# Fitting a helical minibinder to a PilZ domain protein

The target is a PilZ domain-containing protein from an unclassified member of the Acidobacteriota. Its binding site has two parts: a stretch of strand with backbone available for hydrogen bonding, and a neighboring loop rich in prolines and hydrophobic side chains.

Target sequence: MASSSNPINRRRSERVMLRLRITVNAEDTARKPQQVEALTQVVNAHGGLMRMQMELHVGQPMVLVNPQNKVEQRCRVVRVDDTAERDFAVAFEFDSPNPKFWPVVFPPEDWHAPAPGPSEKSVQ

Starting binder, 63 residues: SGYTYEDVKSILDRIKSKYESGELTYKEFLEEYFDFQDDAMGYPITDEMQDLVNEMNEFILNQ

Here is the predicted structure of the unmutated complex.
């Protein structure tokens, strides 16, 4: 039996603050295809958090387009927070990892692994 | 509590200055920057603060 649950462990070392204007292709609540702009807030190789004016549903598929390089990425809505009228914070997860979708350097995988009192020498 | 624009600017300017002066290696510079980002993610930030972060992200890409 495959492990059916990994601990929910959001690795902060994999996220970068990035405001990028992207295009979101998704259906609206009337199930009509729409193309809207969103501004990202925080991203990683597996998805991110963005703000947009169109309401989406958890589990909804969508295609993101980075207009700078025309890269397309299929993803799904993970969470939607209604912060104001026509102002939604949308968390999303890529169907497959794609760090090249984002124009940013990501931290190393083990960048802030806890290291108990290392004997780090003073460099000066 | 959170960050002001001047806090973010001061922190990022200091980190960048230490790298440009040779006080920090590139790796140490990235560690300080990502430590800042990790801390800042716990608070709301304004568009102007995000502009400062975007500038640093672009600086790093060009290194």
């Amino acid at each position: 039996m495959a492990s059916s649950s990994n601990p929910i462990n959001r690795r902060r070392s994999e996220r970068v603050m990035l405001r990028l204007r992207i295009t979101v292709n998704a259906e609206d609540t009337a199930r009509k295809p729409q193309q809207v702009e969103a501004l990202t807030q925080v991203v990683n190789a597996h998805g991110g958090l963005m703000r947009m004016q169109m309401e989406l549903h958890v589990g909804q598929p969508m295609v993101l387009v980075n207009p700078q390089n025309k890269v397309e990425q299929r993803c799904r809505v993970v969470r939607v927070d209604d912060t104001a009228e026509r102002d939604f914070a949308v968390a999303f997860e890529f169907d497959s990892p794609n760090p090249k979708f984002w124009p940013v350097v990501f931290p190393p995988e083990d960048w802030h692994a806890p290291a108990p009192g290392p004997s780090e020498k003073s460099v000066q | 509590s959170g960050y002001t624009y001047e806090d973010v600017k001061s922190i990022l300017d200091r980190i960048k200055s230490k790298y440009e002066s040779g006080e920090l290696t590139y790796k140490e510079f990235l560690e300080e920057y990502f430590d800042f980002q990790d801390d800042a993610m716990g608070y709301p930030i304004t568009d102007e603060m995000q502009d400062l972060v975007n500038e640093m992200n672009e600086f790093i890409l060009n290194q």

All structures and binding effects here were computed rather than measured, and they may be mistaken.

The target's strand includes V16, M17, L18 and R19, and the loop portion of the site runs from P103 to P114. The binder faced both with its second and third helices. Each variant was built on the working design, meaning the best one up to that point, and compared with it. All replacements were in the binder.

## Helix 3 along the strand and loop

The N57W + L61I variant was predicted to bind far more weakly than the starting design. Binder N57 had hydrogen-bonded to the backbone of target M17 and touched V104, while binder L61 lay against target P103 and V104. The variant could not be placed reliably on the target. A bulky tryptophan may have disrupted the backbone bond, but the effects of the two replacements could not be separated.

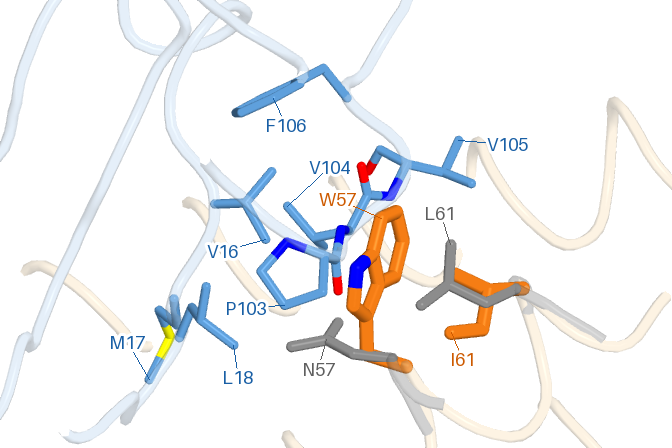
N57W + L61I laid onto the earlier pose near target M17, P103 and V104, with old side chains gray, new ones orange and target residues blue. Dashes in these pictures mark polar contacts in a single prediction; only those that persist from model to model count as bonds in the text.

With Q50M, the modelled association improved greatly. The glutamine on helix 3 had touched only target R19, whereas methionine reached M17 and L18 as well. Its flexible, nonpolar chain probably covered this greasy stretch of strand better than an amide could. Q50M entered the working design.

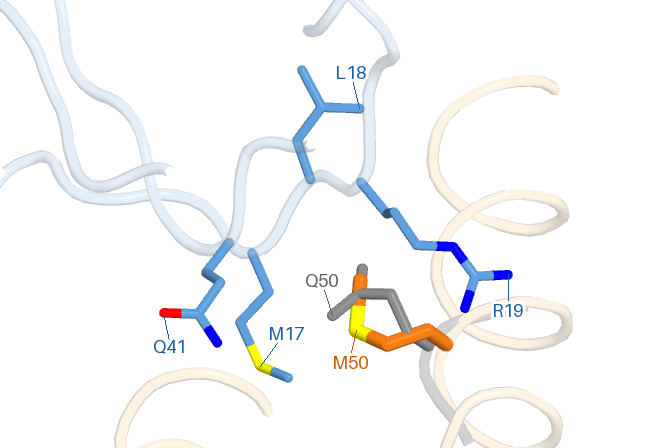
Q50M beside target M17, L18 and R19.

## Helix 2 and the connecting loop

Applied to the working design, Q37M was computed to disfavor binding. Methionine kept the glutamine's contacts with target V16 and M17, and binder D35 gained one with target W111, but the hydrogen bond to the M17 backbone disappeared. The same swap that helped at position 50 likely hurt here because this amide had a partner to lose.

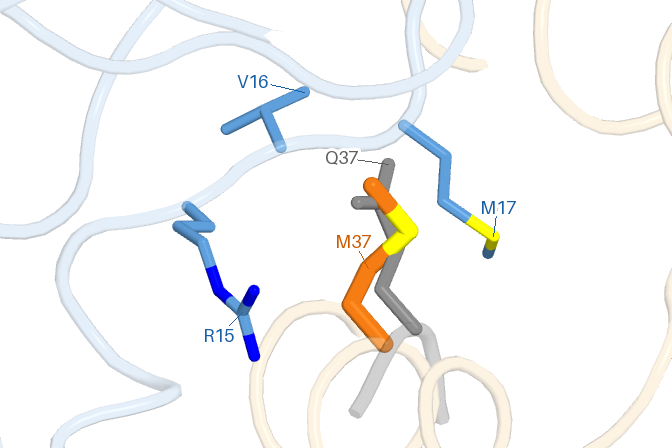
Q37M beside target R15, V16 and M17.

Once F34E was made, the binder was expected to grip the target far more loosely. The phenylalanine had nestled against target F106, P107 and W111, and with glutamate no dependable binding arrangement emerged. Burying a charge in that hydrophobic patch would presumably be costly.

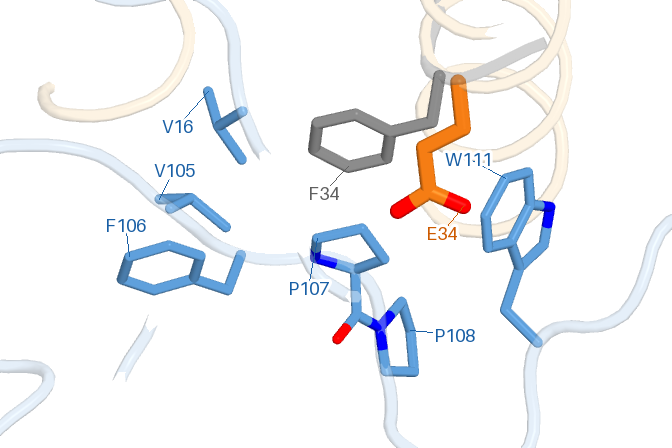
F34E laid onto the earlier pose, near target F106, P107 and W111.

The thing to know about A40L + I45V is that it strengthened the predicted interaction. Binder position 40, on helix 2, and position 45, in the following loop, both touched target M17 before and after. Enlarging one side chain while trimming the other may have improved the fit around that methionine, though neither could be credited alone. Both were carried forward.

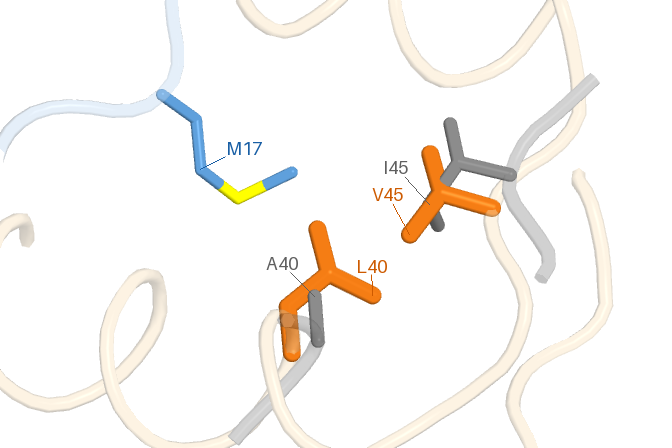
A40L + I45V around target M17.

The E31Y variant was predicted to bind more strongly than the working design. Glutamate had contacted only target W111. Tyrosine lay against both P108 and W111 and hydrogen-bonded to D110, suggesting that its ring suited the loop's nonpolar surfaces while its hydroxyl served the nearby carboxylate. Binder L30, F34 and D38 also gained contacts with target P108, V16 and W111, respectively, although D38 lost one with target R12. E31Y was kept.

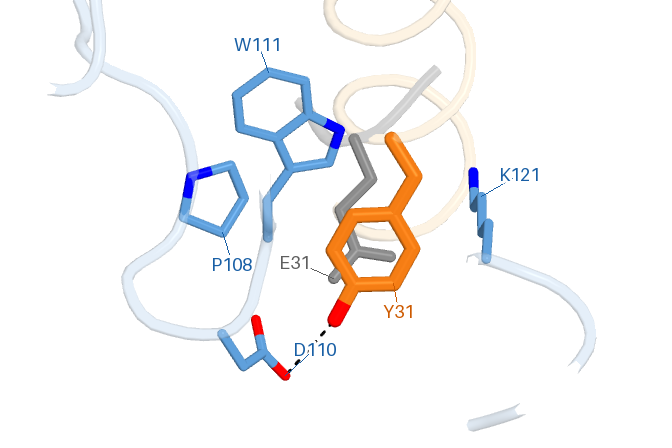
E31Y beside target P108, D110 and W111.

## Polar contacts with target R19 and W111

With N54E, the modelled association seemed to hold. Asparagine on helix 3 had hydrogen-bonded to the backbone of target R19, and glutamate formed a salt bridge with its side chain instead. Binder D38 also lost contact with target P114. One polar interaction apparently paid for the other, and the working design retained N54.

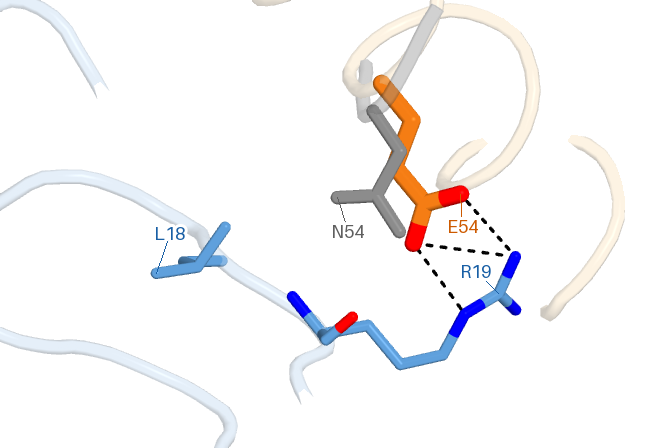
N54E beside target L18 and R19.

Applied to the working design, D35W was computed to be binding-neutral. The aspartate on helix 2 had hydrogen-bonded to target W111, whereas tryptophan only grazed W111 and A115. Binder D38 again parted from target P114. Neither lost contact seemed essential, but the large ring found little to rest on and was not adopted.

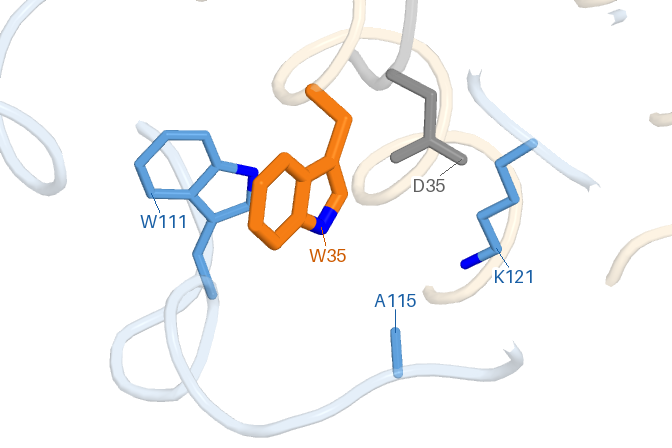
D35W near target W111 and A115.

Once D35N was made, the binder was expected to grip about as tightly as before. Asparagine preserved the hydrogen bond to target W111 and added a contact with P114. Position 35 thus appeared tolerant of changes in both size and charge, and the aspartate stayed.

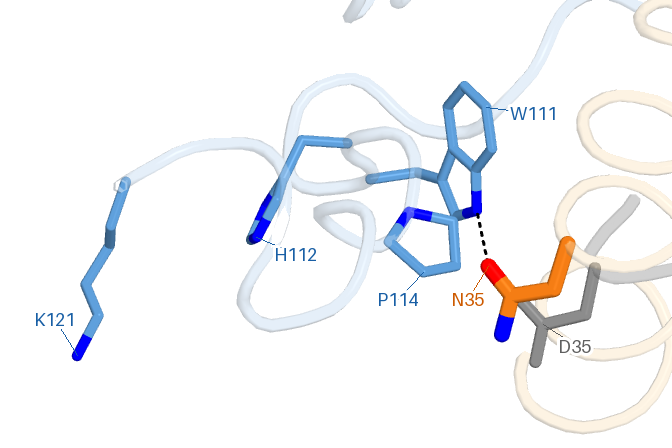
D35N near target W111 and P114.

## Facing the target's proline-rich loop

The main point about I60Y is that it greatly weakened the predicted interaction. Isoleucine near the end of helix 3 had rested against target V105, but tyrosine merely brushed V104 and V105. The binder shifted, losing the salt bridge from its K27 and the hydrogen bond from its Y31 to target D110, plus the contact between its L30 and target P108. A ring too large for this spot may have dislodged contacts on the other helix.

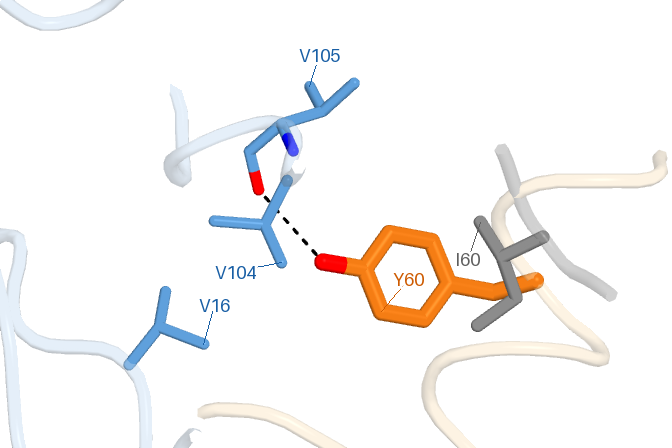
I60Y beside target V104 and V105.

The Y26Q + F34V variant was predicted to bind far more weakly than the working design. On helix 2, Y26 had only skimmed target V105, and glutamine made no lasting contact. Binder F34 had spanned target V16, F106, P107, P108 and W111, of which valine reached only P107. The binder shifted, and its K27, L30 and Y31 lost the same contacts as with I60Y. F34V looked the likelier cause, but it was not tested alone.

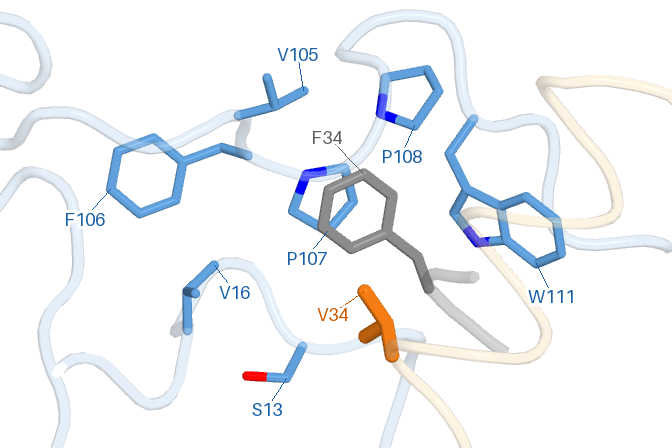
F34V near target V16, F106, P107, P108 and W111.

With F34M, the modelled association deteriorated. Methionine still reached target V16 and P107 but gave up F106, P108 and W111, and binder D38 lost target P114. A slender chain, even a hydrophobic one, apparently could not substitute for the broad face of a ring.

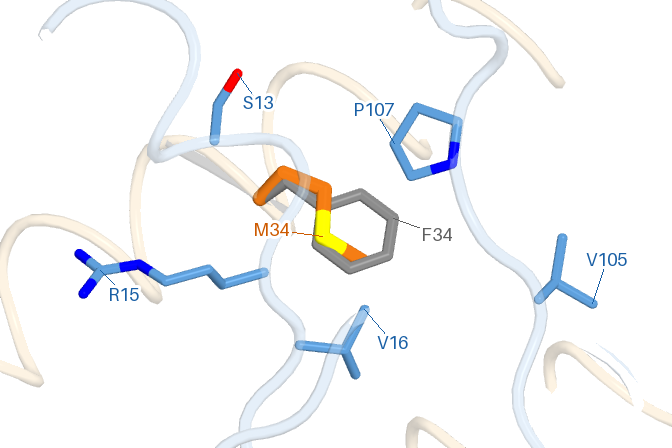
F34M near target V16 and P107, with the old binder laid onto the new pose.

Applied to the working design, F34H had little computed effect on binding. Histidine kept target V16, P107 and W111 and added a hydrogen bond to the V105 backbone. That bond may have offset the loss of F106 and P108, while the flat ring preserved much of the fit. Binder D38 lost target P114 here too, making that loss an unlikely explanation for F34M. The working design kept F34.

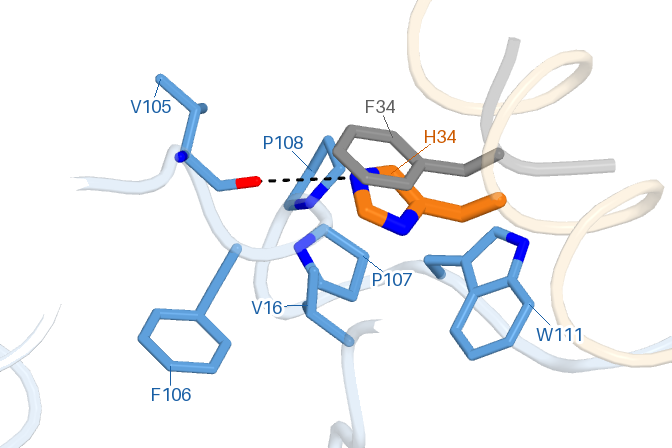
F34H among target V16, V105, P107 and W111.

Once V53I + L61P was made, the binder was expected to hold the target more loosely. On helix 3, position 53 touched target M17 with either side chain, but proline at 61 abandoned the leucine's contacts with target P103 and V104 and scarcely reached V105. Binder L30 gained target V105, while binder D38 and M41 lost target P114 and V16, respectively. Proline may have both removed packing and unsettled the helix end, although V53I could have contributed.

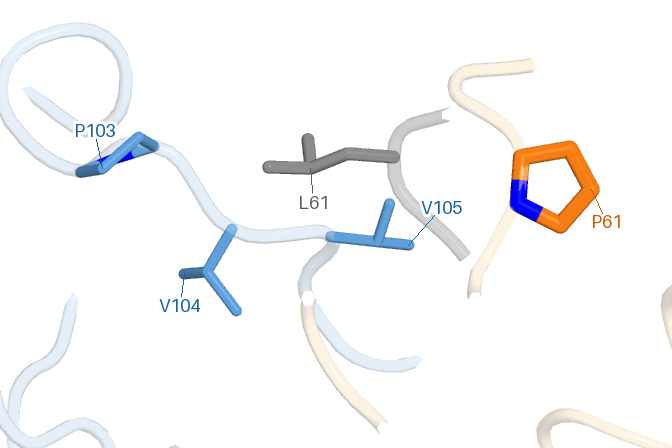
L61P near target P103, V104 and V105.

The thing to know about F34L is that it sharply weakened the predicted interaction. Leucine retained target P107 and W111 but lost V16, F106 and P108. Its branched shape seemed unable to bridge the loop and the strand, which could explain why it fared worse than methionine.

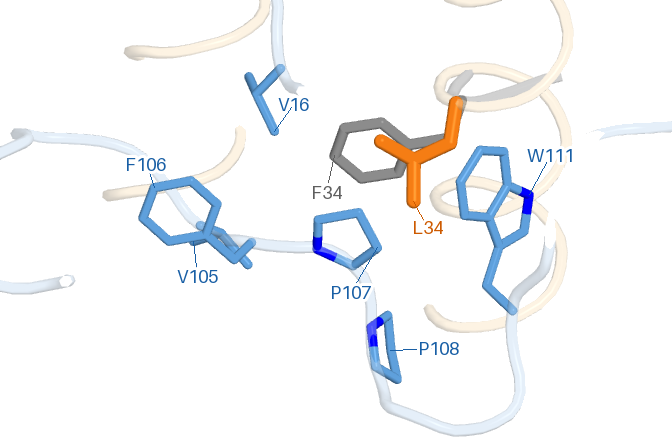
F34L among target V16, F106, P107 and W111.

## Along helix 2

The Q37F variant was predicted to show far weaker binding than the working design. Glutamine had touched target V16 and M17 and bonded to the M17 backbone, and the variant yielded no trustworthy placement. Like methionine at this position, phenylalanine cannot make that hydrogen bond, and its rigid bulk may also have crowded the strand.

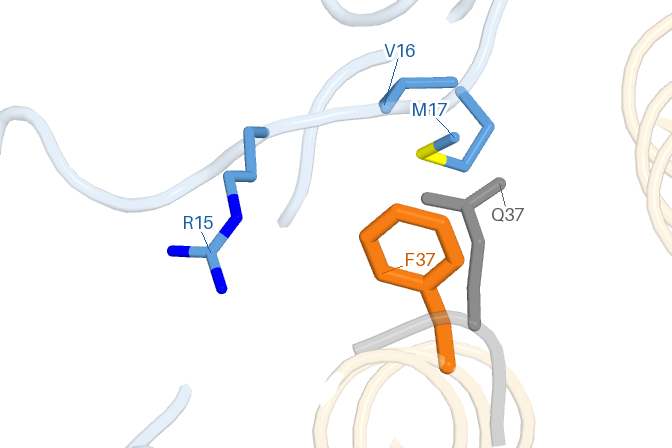
Q37F near target R15, V16 and M17.

With D39E, the modelled association appeared unchanged. Neither side chain made a persistent contact with the target, so lengthening the acid presumably altered little at the interface. The replacement was not kept.

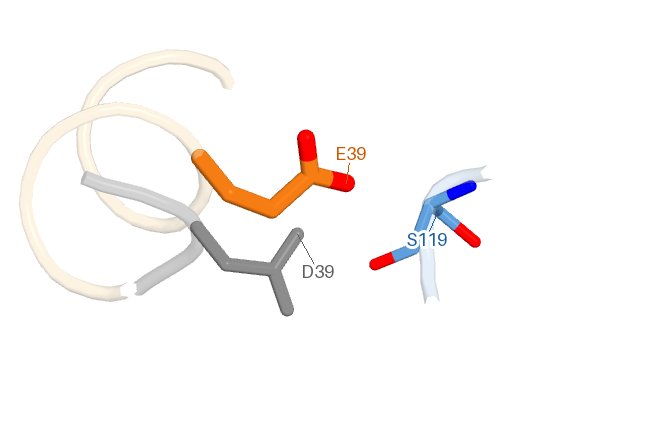
D39E shown with target S119.

Applied to the working design, F34Y was computed to be neutral for binding. Tyrosine preserved the contacts with target V16, F106, P107 and W111, lost P108, and hydrogen-bonded to the V105 backbone. Binder D35 also settled against target W111. As with histidine, an aromatic ring seemed to maintain the fit, but the added bond brought no net gain and F34 remained.

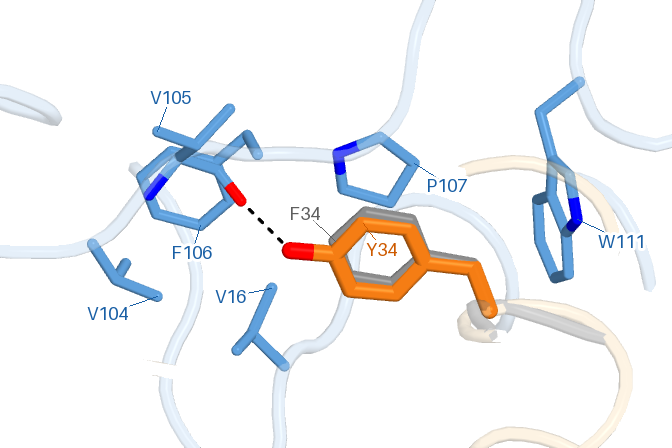
F34Y near target V16, V105, F106, P107 and W111, with the old binder laid onto the new pose.

Once L30G was made, the binder's expected grip loosened. Leucine had leaned on target P108, whereas glycine made only a glancing contact with W111. Its neighbors suffered too: binder Y31 lost target P108, binder F34 lost target V16, and binder D35 lost its hydrogen bond to target W111. The leucine probably supported the surrounding cluster, and glycine may also have made the helix less stable.

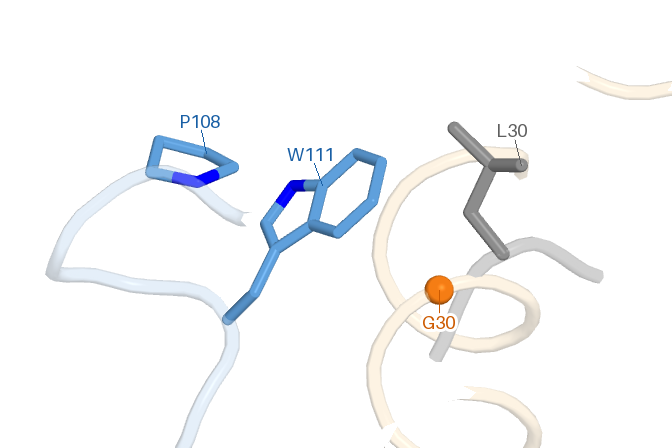
L30G near target P108 and W111.

## The whole interface

The best design overall carried E31Y + A40L + I45V + Q50M. It was predicted to bind far better than the start, and its interface was modelled with confidence.

Final sequence: SGYTYEDVKSILDRIKSKYESGELTYKEFLYEYFDFQDDLMGYPVTDEMMDLVNEMNEFILNQ

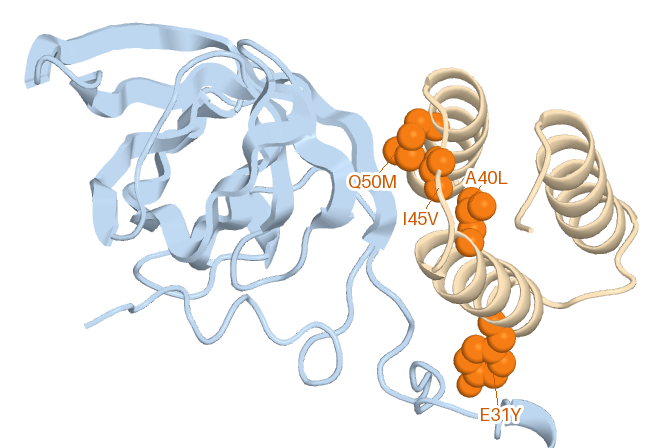
The final complex, with the target pale blue, the binder pale orange and side chains that differ from the start as orange spheres.

Along the target's strand, the predictions favor nonpolar cover combined with hydrogen bonds to the backbone. Binder L40, M41, V45, M50 and V53 surrounded target M17, with methionine at 50 giving the clearest gain. The amides of binder Q37 and N57 bonded to that residue's backbone, and the case for keeping an amide is most direct at 37. Binder D47 and D51 formed salt bridges with target R19, which accepted either asparagine or glutamate at binder position 54.

Against the target's loop, the predictions favor a flat aromatic ring at binder position 34, whether phenylalanine, tyrosine or histidine, supported by tyrosine at 31 and leucine at 30. Aliphatic side chains at binder positions 60 and 61 appear to suit the target's stretch from P103 to V105. Binder positions 35 and 39 tolerated the replacements tried.

The predictions argue against aliphatic or acidic side chains at binder position 34, hydrophobic replacements at 37, glycine at 30 and a bulky ring at 60. Tryptophan at 57 and proline at 61 also look risky, though each was seen only alongside another replacement.